# Reading the interface of a minibinder with a helix-turn-helix protein

The starting design is a helical minibinder of 93 residues that lies against a helix-turn-helix protein from Eubacteriales, mainly along its own second helix.

Target sequence: MDASKIIKQIMIEKNLTVKDLAEKLEMQPQSLSNKLHRNSFSLNSFIKIIDVLDCDIQIVTRENHKIFK

Starting design: NNMSDSELIALAIKKADEVIADAEASVAAGDDDDDTKEKYADKGDEVANEVNNDAKSGKLKDIAQDFFKNLSADSLEKVIDGVKDFKKALQAQ

Predicted complex (target, then binder):
Amino acid sequence: MDASKIIKQIMIEKNLTVKDLAEKLEMQPQSLSNKLHRNSFSLNSFIKIIDVLDCDIQIVTRENHKIFK
Amino acid sequence: NNMSDSELIALAIKKADEVIADAEASVAAGDDDDDTKEKYADKGDEVANEVNNDAKSGKLKDIAQDFFKNLSADSLEKVIDGVKDFKKALQAQ
């Protein structure tokens, strides 16, 4: 699981550019581009970005499909 | 914008030193979790962004771009090494 890959996939789905997301995050576009390139997101940072992208995160158990969120 | 490249270099070196010192203190304190690694990588990015945006010479912009390309945030020590390399490149100018 690659945080940068997931963020980029959601951006494509929602037709958002790096500039668009950087604006929502109140950061410089170059800074966001650098972080996406090197995949330098902590879990806390990833959760924040997914929330800004209007998405939920769920953990689903394989055995009994129990959902944690 | 109104800063010469020499002034920008001096400022960037000072800021890089502050990032290095703070990150080294975090290593000494045992604070090396993912939030801390990201924090200091981000602070390094901020300094390099300033150089990339405000430099007049292509050489300084290249130094900033090399920092962006080569920085590893896999450990706080690697972040520190990356900022030290950036500082060293600026000092050579």

On binder helix 2, Asp34, Asp35 and Glu38 gather around the target's Ser42. Glu38 and Asp42 form salt bridges with target Lys35, Asp45 pairs with target Arg38, and Asn49 and Asn53 reach the target's Gln28 to Ser31 stretch. Binder Phe68, on helix 3, and Leu71, in the following loop, add packing.

Nothing here is measured: the structures are predicted, and each verdict on binding reflects how a model rates the interface. Every trial changes the parent sequence, meaning the best binder so far, and is judged against it.

## Helix 2 and position 68

Q: What comes of aspartate in place of Glu38, with valine in place of Phe68?

A: A predicted loss, with no reliable placement of the binder. In the parent sequence, Glu38 reaches target Lys35, Ser42 and Ser45, while Phe68 rests on target Gln30 and Asn34. Both replacements are shorter and may fall short of these partners.

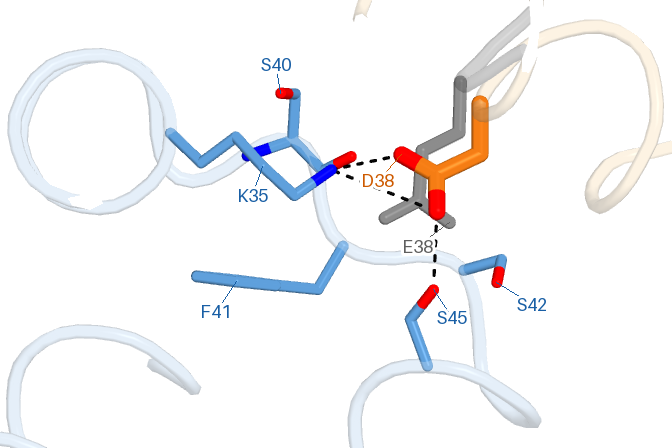
Aspartate in place of Glu38 near target Lys35, Ser42 and Ser45, with the old side chain gray, the new one orange and target residues blue. Dashes in these pictures mark polar contacts in a single prediction; the discussion ignores those that don't recur across predictions.

Q: How does leucine in place of both Asn49 and Phe68 fare?

A: By the model, it is less likely to bind, and its position is uncertain. Binder Asn49 hydrogen-bonds to target Ser31, which a leucine side chain cannot do. The ring at 68 also goes, so either change could be responsible.

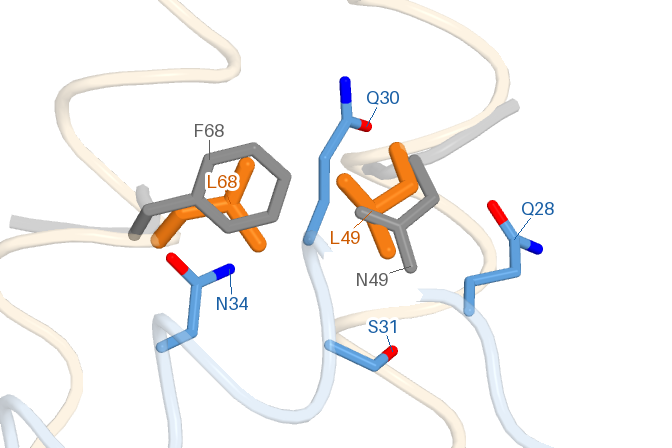
Leucine in place of Asn49 and Phe68, with target Gln28, Gln30, Ser31 and Asn34.

Q: What about glutamate in place of Asp34 and isoleucine in place of Phe68?

A: This is a predicted loss, without a dependable docked structure. Binder Asp34 sits against target Ser42, and glutamate keeps its charge but adds length. Isoleucine puts a branched side chain where a flat ring meets target Gln30 and Asn34. The two effects cannot be separated.

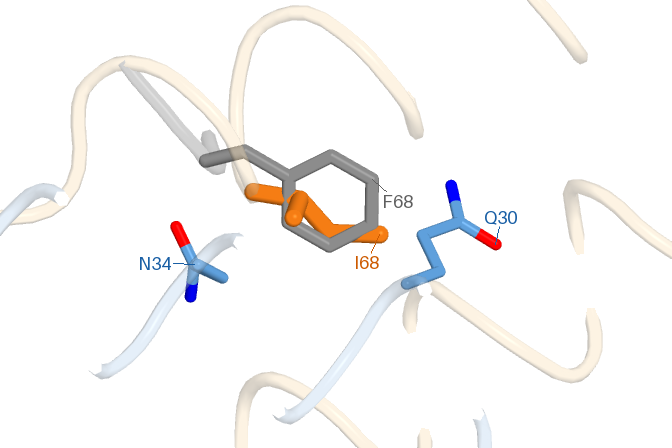
Isoleucine in place of Phe68, with target Gln30 and Asn34.

## Helix 4

Q: What does serine in place of Gly82 do?

A: Predicted binding is essentially unchanged. Neither residue makes lasting contact with the target from this spot on helix 4. Binder Glu38 stops packing against target Ser40, at no evident cost.

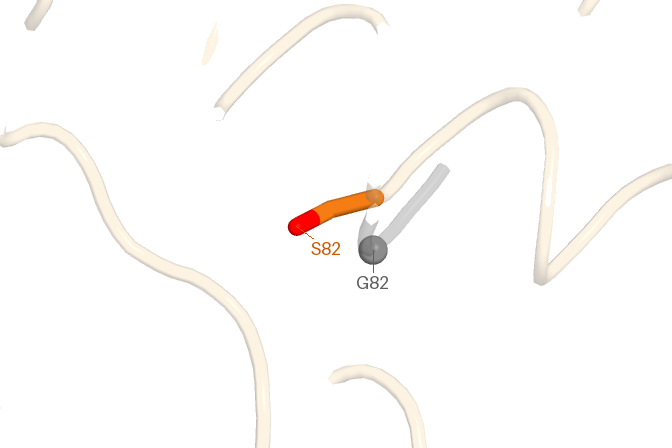
Serine in place of Gly82, with no target residue near enough to draw.

## Around the target's Gln30 and Arg38

Q: How does the model respond to histidine in place of Asn49?

A: It finds the binder less likely to bind and cannot place it with confidence. Asn49 lies against target Gln30 while bonding to Ser31. Histidine can also hydrogen-bond, so the size and geometry of the small amide probably matter as well as its polarity.

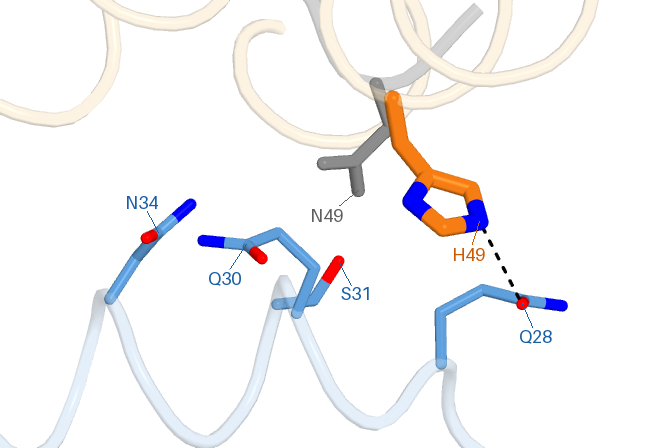
Histidine in place of Asn49, with target Gln28, Gln30, Ser31 and Asn34.

Q: What follows from glutamine in place of Asn52, alanine in place of Phe68 and glutamate in place of Ala73?

A: A large predicted gain, and this becomes the parent sequence. The longer Gln52 hydrogen-bonds to target Gln30, where asparagine had no stable partner. Ala68 leaves Gln30, stays against target Asn34 and bonds through its backbone to target Arg38. In the binder's loop, where alanine only grazed target Ser40, Glu73 hydrogen-bonds to it and forms a salt bridge with Arg38.

Binder Asn49 also gains bonds to target Gln30 and Asn34, and binder Lys69 meets target His37. Removing the ring may let polar groups approach, but the three changes share the credit.

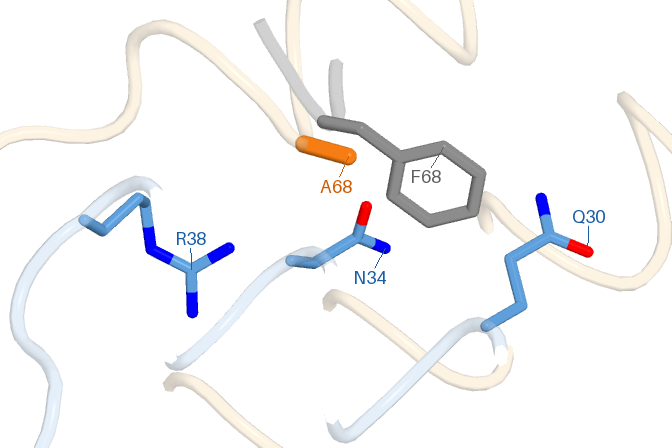
Alanine in place of Phe68, with target Gln30, Asn34 and Arg38.

Q: What is the effect of histidine in place of Ala41 and tryptophan in place of Leu71?

A: The variant is much less likely to bind, by the model. Ala41, on helix 2, only brushes target Arg38, whereas His41 hydrogen-bonds to it. Position 71 trades packing on Arg38 for a backbone bond. However, binder Asp34, Ala68 and Lys69 lose their packing on the target, suggesting that the added bulk disturbs the wider fit.

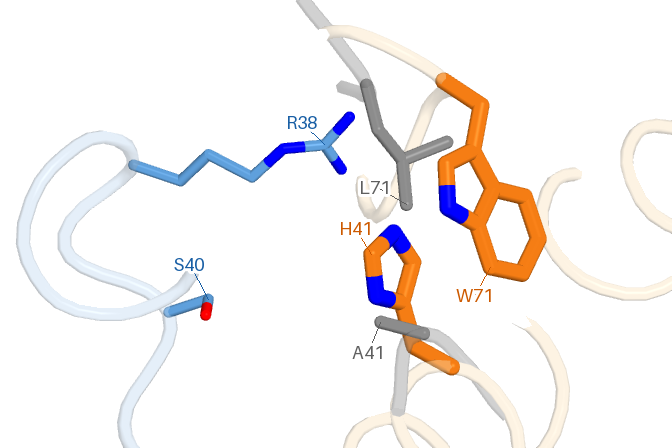
Histidine in place of Ala41 and tryptophan in place of Leu71, with target Arg38 and Ser40.

Q: What results from leucine in place of Val19, glutamine in place of Ala68 and methionine in place of Glu73?

A: The predicted loss is large. Position 19, on helix 1, stays clear of the target, and Gln68 adds a hydrogen bond to target Asn34. Met73 still touches target Ser40, but lacks glutamate's bond to it and the salt bridge to Arg38. That is a plausible cost, though binder Lys69 also leaves target His37.

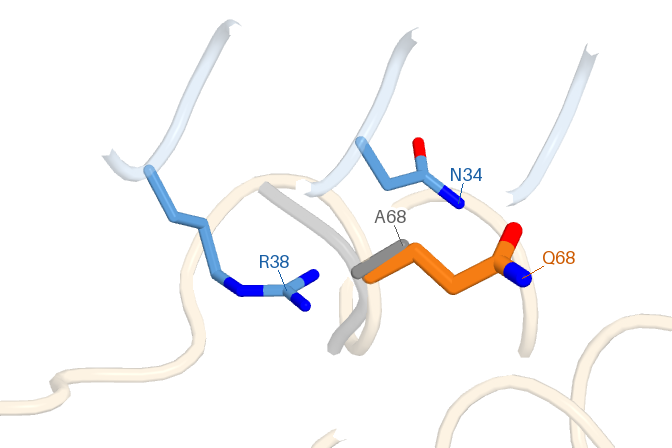
Glutamine in place of Ala68, with target Asn34 and Arg38.

## The binder's acids and the loop after helix 3

Q: Where do proline in place of Asp35, aspartate in place of Glu38 and phenylalanine in place of Glu73 lead?

A: To a large predicted loss and no trustworthy binding arrangement. Proline cannot reproduce Asp35's hydrogen bonds to target Ser42 and Asn44, Asp38 has less reach toward target Lys35, and phenylalanine has no charge to pair with target Arg38. Any of these could contribute.

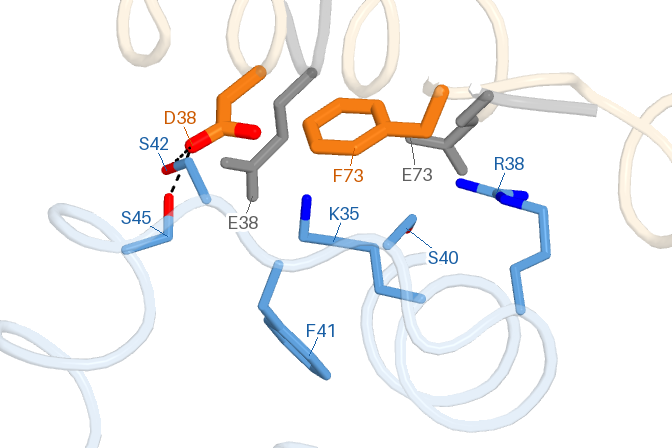
Aspartate in place of Glu38 and phenylalanine in place of Glu73, with target Lys35, Arg38, Ser40, Ser42 and Ser45.

Q: What does threonine in place of Glu73 do on its own?

A: It makes the binder less likely to bind, by the model. Short and neutral, threonine hardly reaches target Ser40 and loses both the hydrogen bond there and the salt bridge to Arg38. This isolates the value of Glu73, which probably lies in its length and charge.

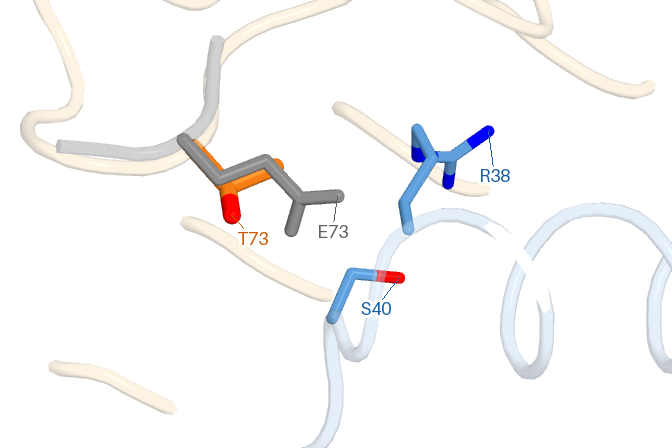
Threonine in place of Glu73, with target Arg38 and Ser40.

Q: How does valine in place of Leu71 compare?

A: The prediction is about level, and leucine stays. Valine also packs against target Arg38. Binder Asp42 gains a salt bridge to Arg38 and Asp45 a bond to target Asn34, while binder Asn49 and Gln52 lose their bonds to target Gln30. These shifts may cancel out.

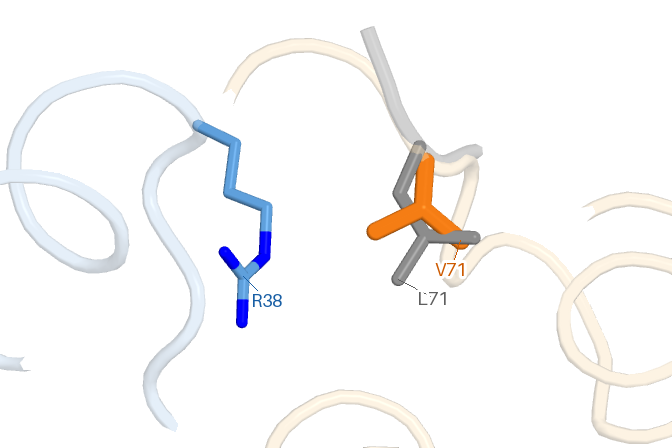
Valine in place of Leu71, with target Arg38.

Q: What happens with glutamine in place of Asp35, glycine in place of Asn49 and methionine in place of Ala68?

A: The model gives a large loss. Gln35 keeps the hydrogen bond to target Asn44 but drops the one to Ser42. Gly49 gives up asparagine's bonds to target Gln30, Ser31 and Asn34, and may loosen helix 2. Met68 makes the same contacts as alanine, so the other two changes are the likelier causes.

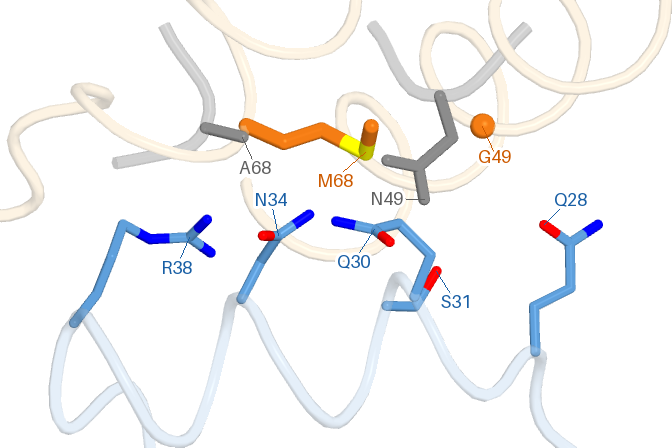
Methionine in place of Ala68 and glycine in place of Asn49, with target Gln30, Ser31, Asn34 and Arg38.

Q: And methionine in place of Leu71?

A: This is a predicted gain, carried into the parent sequence. Like leucine, methionine packs on target Arg38. Binder Asp45 now bonds to target Asn34 and binder Asn53 to target Gln30, though Ala68 slips off Asn34. Valine also brings the Asp45 bond, but sacrifices bonds to Gln30. A flexible, unbranched side chain may allow both.

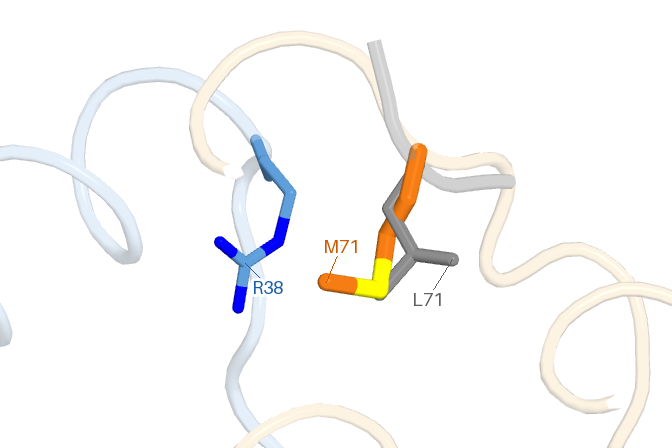
Methionine in place of Leu71, with target Arg38.

## Position 69 and the length of helix 2

Q: What comes of alanine in place of Gly44 and leucine in place of Lys69?

A: The binder is more likely to bind, by the model, and both changes join the parent sequence. Leu69 packs on target Asn34 as well as His37, which lysine already touched, while binder Asn49 loses its bond to target Ser31. Position 44 stays off the target, but alanine may steady helix 2. Neither change is tested alone.

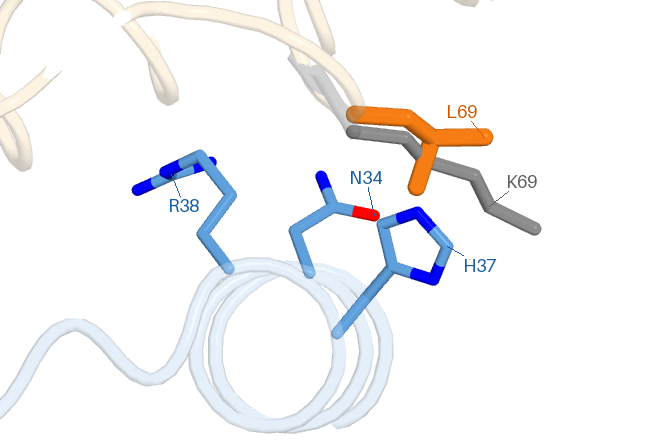
Leucine in place of Lys69, with target Asn34, His37 and Arg38.

Q: How do tyrosine in place of Glu38, arginine in place of Gln52 and phenylalanine in place of Leu69 fare?

A: They bring a large predicted loss, and the model settles on no clear complex. Tyrosine removes the acid linking target Lys35, Ser42 and Ser45. Arginine replaces the amide bonded to target Gln30, and phenylalanine adds bulk by target His37. Their shares are unknown.

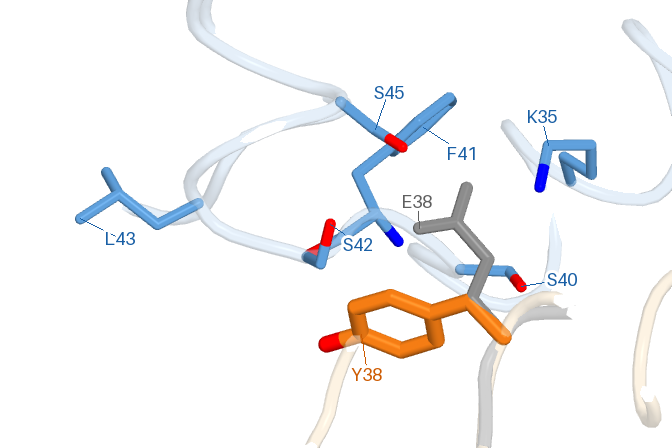
Tyrosine in place of Glu38, overlaid on the earlier design's pose, with target Lys35, Phe41, Ser42 and Ser45.

Q: What does leucine in place of Asp35 do alone?

A: By the model, binding becomes far less likely. Leucine still lies against target Asn44, but the hydrogen bonds to Ser42 and Asn44 disappear. Since the two side chains are similar in shape, aspartate's polar, charged tip appears to be what counts.

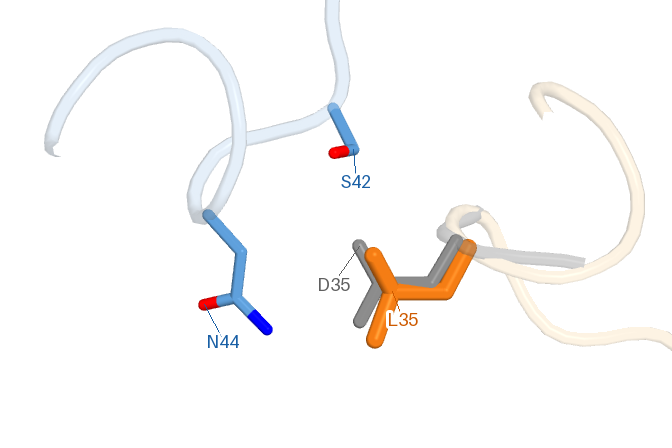
Leucine in place of Asp35, with target Ser42 and Asn44.

Q: What about glutamine in place of both Asp42 and Asp45, with tyrosine in place of Leu69?

A: A large predicted loss follows, with the binder's placement in doubt. Neutral glutamines cannot keep the aspartates' salt bridges to target Lys35 and Arg38. The tyrosine ring may also crowd target Asn34 and His37, so charge cannot take all the blame.

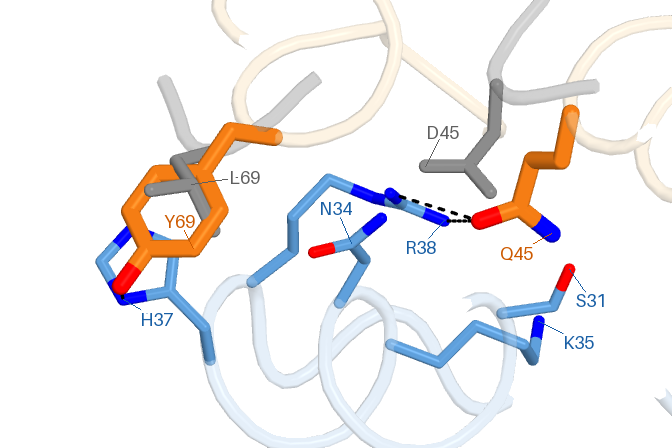
Glutamine in place of Asp45 and tyrosine in place of Leu69, with target Asn34, Lys35, His37 and Arg38.

Q: What results from phenylalanine in place of Asp42, asparagine in place of Gln52 and isoleucine in place of Asn70?

A: This variant is far less likely to bind, by the model, which finds no convincing way to seat it. Phenylalanine removes a salt bridge to target Lys35, and the shorter Asn52 may miss target Gln30, as it does in the starting design. Binder Asn70 only skims target His37, so its contacts explain little.

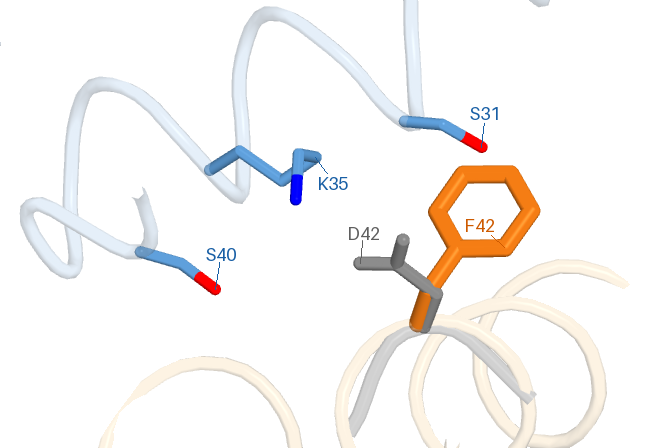
Phenylalanine in place of Asp42, overlaid on the earlier design's pose, with target Ser31, Lys35 and Ser40.

## The whole interface

The best design overall differs from the start by Ala44, Gln52, Ala68, Leu69, Met71 and Glu73. It is a large predicted gain over the start, with a confidently modelled interface.

Final design: NNMSDSELIALAIKKADEVIADAEASVAAGDDDDDTKEKYADKADEVANEVQNDAKSGKLKDIAQDFALNMSEDSLEKVIDGVKDFKKALQAQ

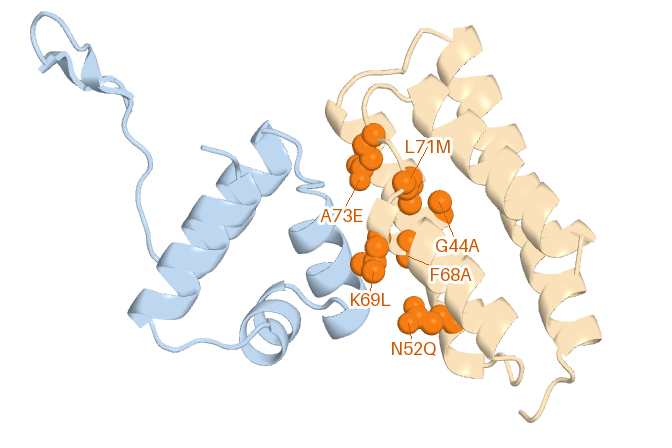
The final complex, with the target pale blue, the binder pale orange and side chains that differ from the start as orange spheres.

The predictions favor a binder that meets this polar, positively charged surface with well-placed acids. Binder Asp35 bonds to target Ser42 and Asn44, Glu38 and Asp42 pair with target Lys35, and Asp45 and Glu73 pair with target Arg38. Single changes support Asp35 and Glu73 directly, while the evidence for the other acids comes from combined changes.

Toward target Gln30 and Asn34, the model favors amides: asparagine at binder position 49, backed by Gln52 and Asn53. It prefers flexible methionine at 71 against target Arg38 and, with less certainty, small alanine at 68, leucine at 69 against target His37 and alanine at 44 within the helix.

The predictions argue against neutralizing the acids, shortening Glu38, replacing Asn49, or adding bulky rings at binder positions 41, 69 and 71, although several of these are seen only in combination. A new hydrogen bond is no assurance of a predicted gain when established contacts are lost along the way.